A minibinder against a histidine triad protein

The target is a histidine triad (HIT) protein, and the binder is a helical design of 65 residues. All structures and binding effects described here are computed, and none has been measured.

Target sequence: MIRIPDCIFCLIAAGKIPAKKVYEDTNVLAFLDINPLSEGHTLVIPKTHYETISHMPEPELGGIFGIVKKLATKLKDNLRADGINIVQNNFKAAGQDIPHFHVHIIPRKTNDGILRIPLGKKAEGDTLDQTLRKLA

Starting binder: MREDEFERASVEEIFEEVRRLQKKYFPDEEYDPEIAISAYLAKERGRIKGASELERFVRRMKAER

A model of the two together, with the target as the first chain:
């Protein structure tokens, strides 16, 4: 007996629940977020269930971002946006709400207040060298 | 739907609850799956935090249509 998938993006990709599709091929689906942050807020997903960027095969990862580039350009132009955020979150701590790899394309208007990256501080002492050594 | 089951509810469980709520409050209208999808995403994004908020969400979304 086939279990019902417990992933809403898998169900959308399989055509089991509806979405407003903006692009589709064999491996990728892009559709409008039904609770958008801004007009044209779009989600781009692999049809295969990969949870995070670490799980994505590199050819599929490259292909998905090629599609993201084309859609972001079209959205900015057609909606007369002032900017575009491309956001991909991994794990709950970074804000991944659905554990299925997805890229947000979020059209922006100047001063719309939607997204901010907090300011950082200059690193102290030799902490950058210490960090670099941990990455070796 | 019990409040203590809400956080871990599956896609199917949320969709079934939304279907029941739509039938309860709008029995003469067709089921609208977009409300269920919207509710599930709002829940996972932390905007709906319990069964009572889900019920209000469903009623509000129908009233806005």
């Amino acid at each position: 007996m086939i279990r019902i998938p417990d992933c809403i993006f898998c169900l959308i990709a399989a055509g089991k629940i509806p979405a407003k599709k903006v692009y589709e091929d064999t491996n990728v689906l892009a559709f409008l977020d039904i609770n958008p942050l801004s007009e044209g807020h779009t989600l781009v997903i692999p049809k295969t269930h990969y949870e995070t960027i670490s799980h994505m095969p590199e050819p599929e990862l490259g292909g998905i971002f090629g599609i993201v580039k084309k859609l972001a350009t079209k959205l900015k132009d057609n909606l007369r946006a002032d900017g575009i955020n491309i956001v991909q979150n991994n794990f709950k701590a970074a804000g991944q709400d659905i554990p299925h790899f997805h890229v947000h394309i979020i059209p922006r208007k100047t001063n719309d207040g939607i997204l901010r990256i907090p300011l950082g501080k200059k690193a102290e002492g030799d902490t950058l060298d210490q960090t670099l050594r941990k990455l070796a | 739907m019990r409040e203590d089951e809400f956080e871990r509810a599956s896609v199917e469980e949320i969709f079934e609850e939304v279907r029941r709520l739509q039938k309860k409050y709008f029995p003469d209208e067709e089921y609208d799956p977009e409300i269920a999808i919207s509710a599930y995403l709002a829940k996972e994004r932390g905007r709906i935090k319990g069964a009572s908020e889900l019920e209000r969400f469903v009623r509000r979304m129908k009233a806005e249509r």

The binder meets the target with its second and third helices. From helix 2, V11 rests against target I8 and L11 and makes a backbone hydrogen bond to target D6, while F15 covers target I8 and I17. Along helix 3, P33, I37, Y40, L41 and E44 lie over a largely nonpolar surface formed by target I8, I17, P18 and I98. Binder E34 and S38 flank target I34, with E34 forming a salt bridge to target K20 and S38 hydrogen bonding to target N35. Binder R45 pairs with target D33 and D97.

Each variant carries one substitution in the binder and is compared with the template, meaning the best design so far.

The first variant carries V11→N and is predicted to underperform the template by a wide margin. Valine sits against target I8 and L11, whereas with asparagine the model finds no reliable binding arrangement. An amide is probably a poor partner for these hydrocarbon side chains, since it would give up water without gaining hydrogen bonds from them.

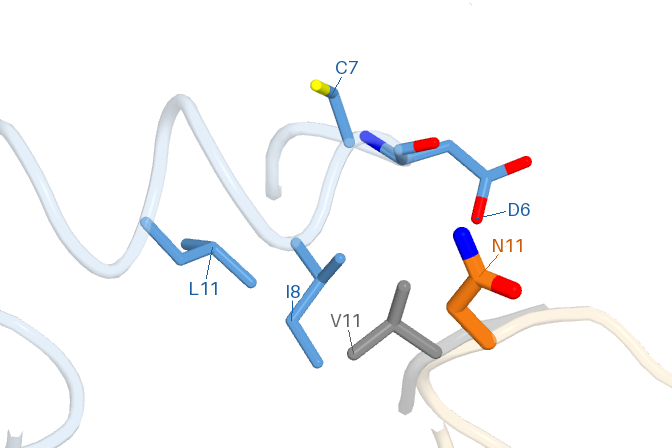
V11→N laid onto the template's pose near target D6, C7, I8 and L11, with the old side chain gray, the new one orange and target residues blue. Dashes in these pictures mark polar contacts in a single prediction; only those that persist from model to model count as bonds in the text.

Following E44→A, the binder is expected to bind more tightly. Glutamate in this helix 3 position touches target I98, and alanine keeps that contact while also meeting target D97. The gain may come from removing a negative charge near the aspartate and leaving a small side chain that fits closely against the target loop. A44 is carried forward in the new template.

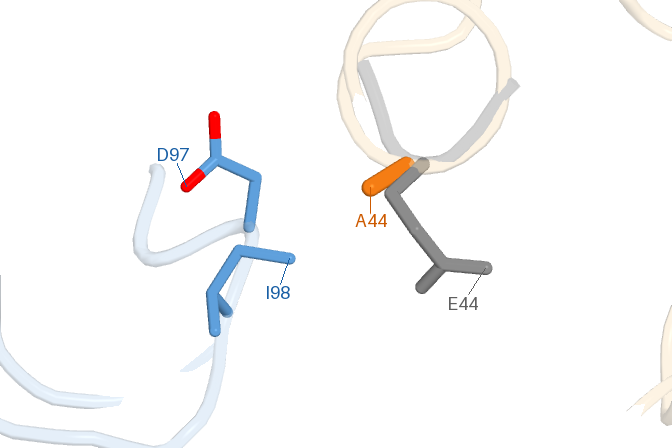
E44→A beside target D97 and I98.

S10→N is likely neutral for predicted binding. Serine, in the loop just before helix 2, only grazes target D6. Asparagine makes fuller contact with it, but binder V11 loses its own packing against the same aspartate. One contact seems to replace the other, and the template keeps serine.

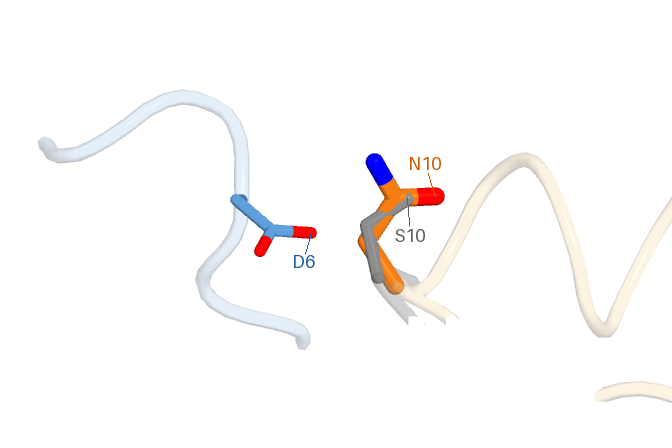
S10→N beside target D6.

Introduced into helix 3, R45→L gives a severely compromised predicted affinity. Arginine forms salt bridges with target D33 and D97, and the leucine variant has no dependable modelled pose. Leucine offers neither charge nor hydrogen bond donors to these carboxylates, which suggests that the pairing helps hold the binder in place.

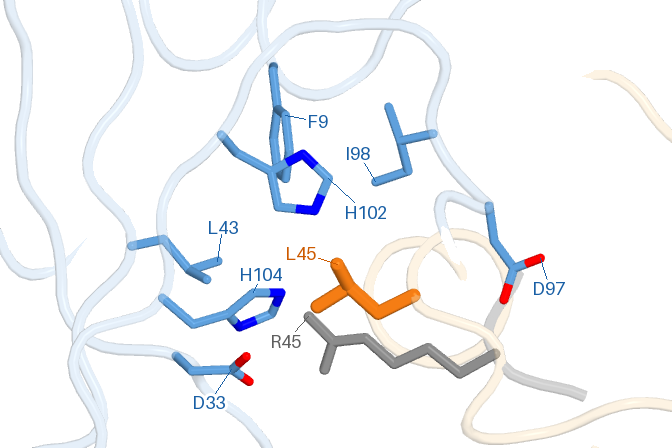
R45→L with target D33, D97 and nearby F9, L43, I98, H102 and H104.

Note on Y40→K: it greatly weakens predicted affinity. Lysine still touches target I8, as tyrosine does from this helix 3 position. However, binder V11 and F15 both lose contact with I8, and the salt bridge from binder E34 to target K20 disappears. The aromatic ring may organize a nonpolar cluster around I8 that a flexible, charged chain cannot support.

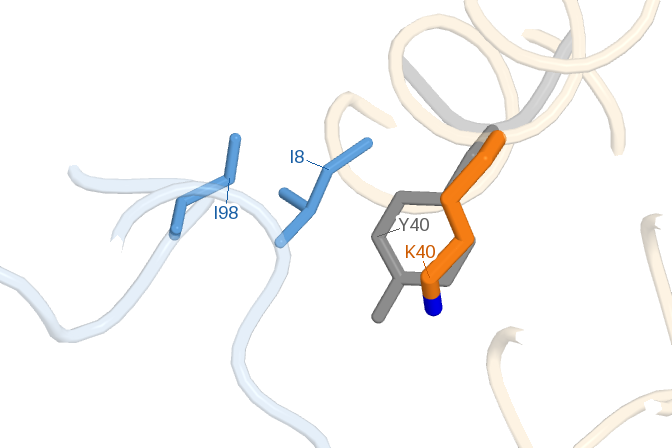
Y40→K near target I8 and I98.

The variant carrying S52→K matches the template in predicted binding. Position 52 lies in helix 4, where neither serine nor lysine makes lasting contact with the target. The added charge is presumably too far from the interface to matter, and serine stays.

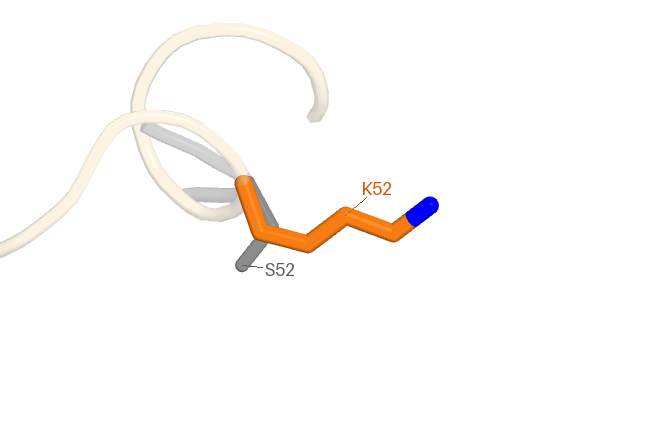
S52→K, with no target residue close enough to be drawn.

After L41→D, the binder is predicted to bind far less tightly. Leucine bridges target I8 and I98 from helix 3, while aspartate leaves the complex without a trustworthy pose. A short, charged side chain would be costly to bury between isoleucines, and the nearby target D33 may repel it as well.

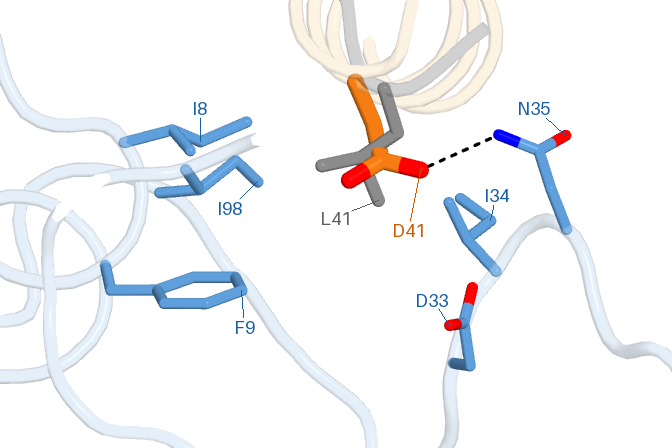
L41→D among target I8, F9, D33, I34, N35 and I98.

L41→M is likely beneficial for binding in the model. Methionine keeps leucine's contacts with target I8 and I98 and also reaches target F9, while binder I37 picks up target I34. Its longer, unbranched chain appears to follow this nonpolar pocket further in, and sulfur is generally a good neighbor for an aromatic ring. M41 joins A44 in the template.

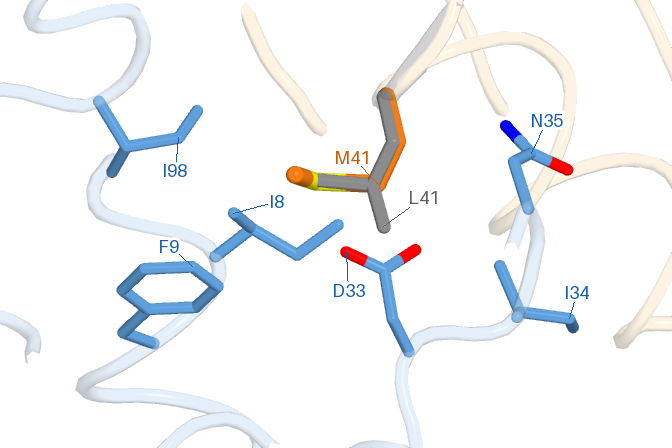
L41→M among target I8, F9, D33, I34, N35 and I98.

With R45→N, the computed affinity is compromised. Asparagine still touches target D97, but the salt bridges to D33 and D97 are gone. Binder S38 also slips off target I34, although binder V11 gains target C7. The penalty is milder than that of leucine in the earlier template, so polarity may help, but both results point to a need for arginine's reach and positive charge.

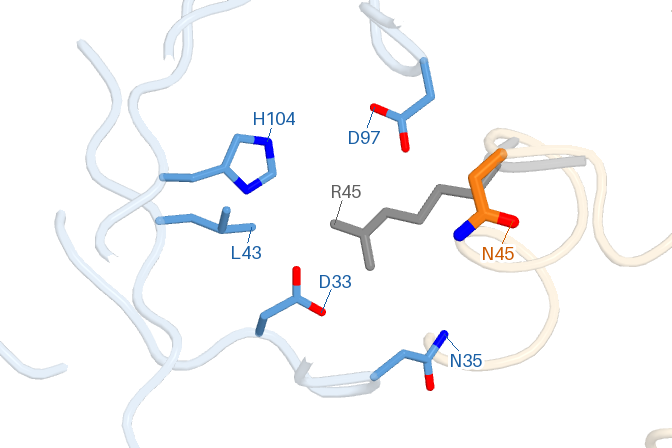
R45→N with target D33, N35, L43, D97 and H104.

Note on M41→Y: it weakens predicted affinity. Tyrosine retains target I8, F9 and I98 and adds D33, I34 and N35. Meanwhile binder I37 and S38 lose their packing against target I34, and binder V11 loses its packing against target D6. The rigid ring probably crowds the pocket and displaces its neighbors, so touching more of the target need not mean fitting it better.

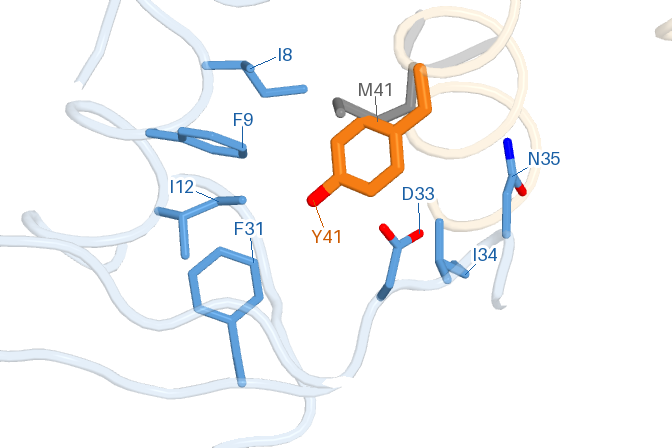
M41→Y among target I8, F9, I12, F31, D33, I34 and N35.

Carrying F15→Y, the binder falls far below the template in predicted binding. Phenylalanine spans target I8 and I17 from helix 2, whereas tyrosine touches only I17. The added hydroxyl may lack room or a polar partner, shifting the ring away from I8. That lost contact alone does not clearly account for so large a drop.

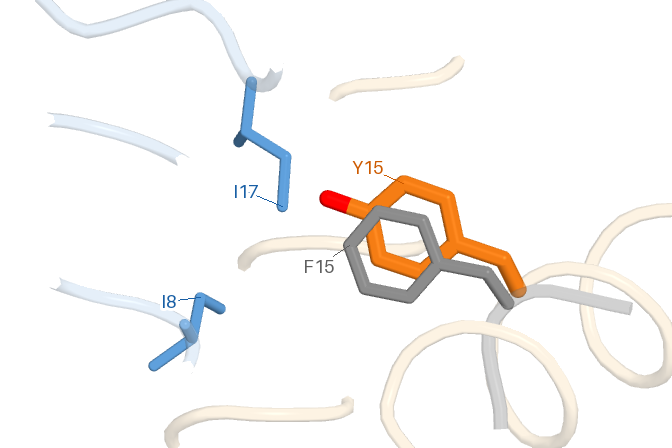
F15→Y beside target I8 and I17.

Following A44→R, the binder is expected to bind less tightly. Alanine lies against target D97 and I98, while arginine touches I98 and hydrogen bonds to the backbone of D97 without forming a salt bridge. Binder V11 gains target C7 and binder P33 gains target P18, but binder I37 loses P18. Binder S38 also loses its contact with target I34 and its backbone hydrogen bond to target N35. Since alanine does better than long side chains of either charge, small size seems to matter more here than the sign of the charge.

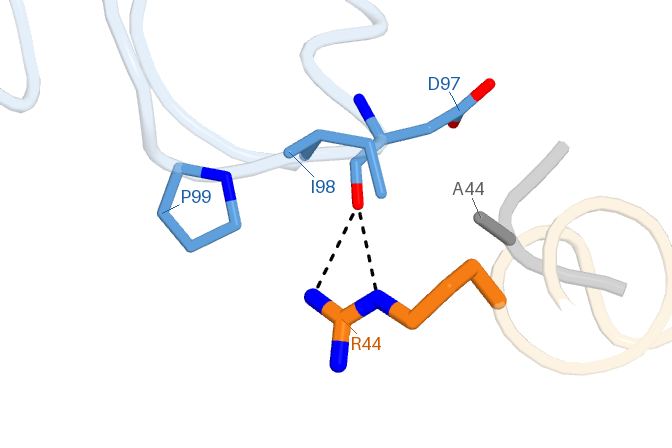
A44→R beside target D97, I98 and P99.

S38→V is likely detrimental to predicted binding. Valine preserves the contact with target I34 and the backbone hydrogen bond to target N35, but it cannot make serine's side-chain hydrogen bond to N35. That missing interaction is the simplest explanation, although a side chain that branches close to the backbone is also less comfortable in a helix.

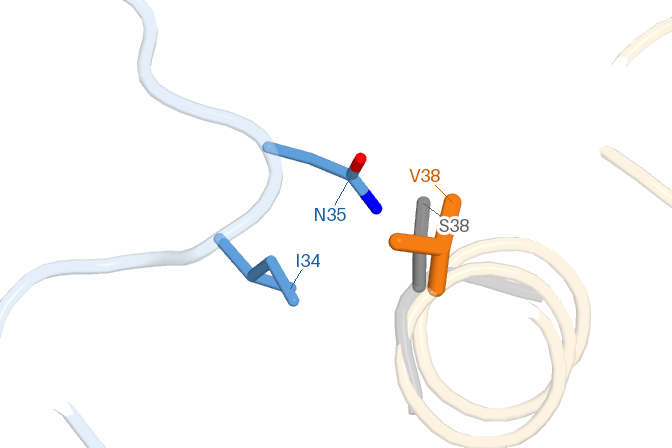
S38→V beside target I34 and N35.

Introduced into the template, I37→V gives a predicted affinity that is conserved. Isoleucine reaches target I17, P18 and I34, and the shorter valine keeps only I34. Binder P33 gains contact with target P18, which may offset the loss. The position tolerates a modest trim, but with no advantage to valine the template retains isoleucine.

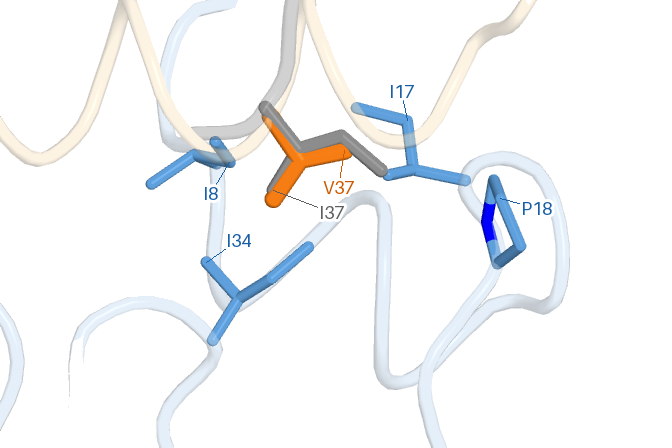
I37→V near target I8, I17, P18 and I34.

Note on E34→I: it lowers the computed affinity. Both side chains touch target I34, and the only contact lost is the one between binder F15 and target I8. The starting design's salt bridge to target K20 is already absent from this template, so its loss cannot be the cause. Glutamate may still suit the neighborhood of that lysine, or favor the helix more than isoleucine does, but the contacts leave this unresolved.

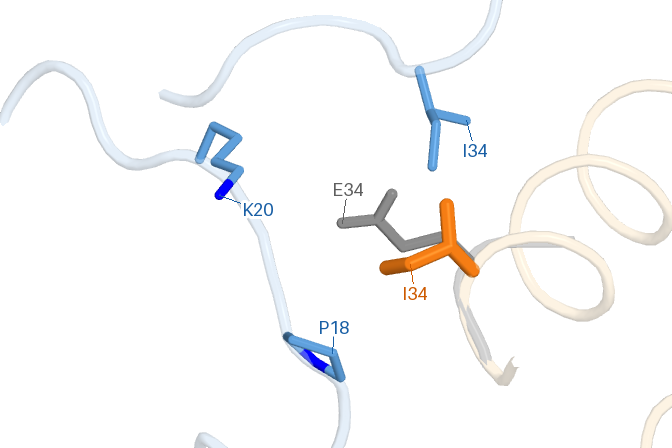
E34→I near target P18, K20 and I34.

The variant with V11→W performs about as well as the template in predicted binding. Tryptophan keeps the backbone hydrogen bond to target D6 and the contact with L11, but trades packing against D6 and I8 for target K16 and I17. Elsewhere, binder Y40 gains a hydrogen bond to the backbone of target D6, and binder M41 exchanges target I98 for I34. Binder F15 loses target I8, and binder E12 comes close to the like charge of target D6. These shifts appear to cancel, and valine stays. Taken with asparagine, the result suggests that nonpolar character matters more than size at position 11.

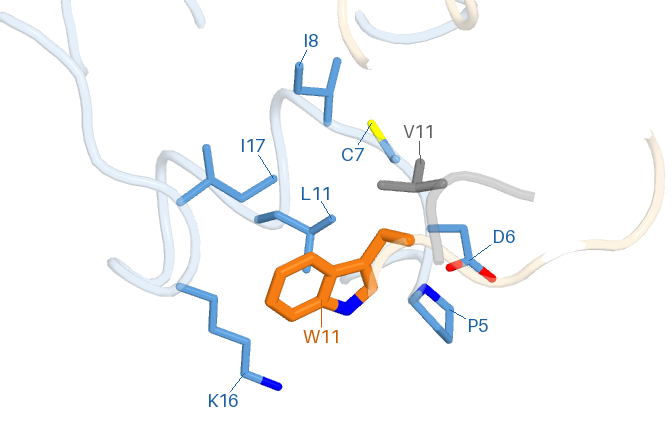
V11→W among target P5, D6, C7, I8, L11, K16 and I17.

The best design overall carries E44→A and L41→M. Its modelled interface is confident, and it is predicted to bind far better than the starting design.

Final binder: MREDEFERASVEEIFEEVRRLQKKYFPDEEYDPEIAISAYMAKARGRIKGASELERFVRRMKAER

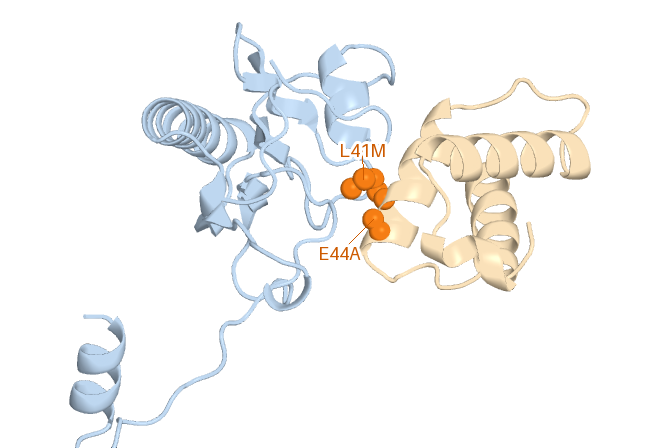
The whole final complex, with the target pale blue, the binder pale orange and the substituted M41 and A44 side chains as orange spheres.

The predictions favor a nonpolar cluster around target I8, supplied by binder positions 11, 15, 40 and 41. Position 11 accepts valine or tryptophan but not asparagine. Position 15 prefers phenylalanine to tyrosine, and position 40 prefers tyrosine to lysine. At position 41, flexible methionine fits best among the residues tried, reaching target F9 as well as I8 and I98. Beside this cluster, binder position 37 takes isoleucine or valine against target I34.

Around that core, the predictions favor arginine at binder position 45 to pair with target D33 and D97, serine at 38 to hydrogen bond with target N35, and a small alanine at 44 against target D97 and I98. Glutamate is preferred to isoleucine at binder position 34, for reasons that remain unclear, while positions 10 and 52 tolerate the polar substitutions tried. The changes to avoid are new charged or polar groups in the nonpolar cluster, a bulky ring at 41, long charged side chains at 44, and removal of the arginine at 45 or the hydroxyl at 38.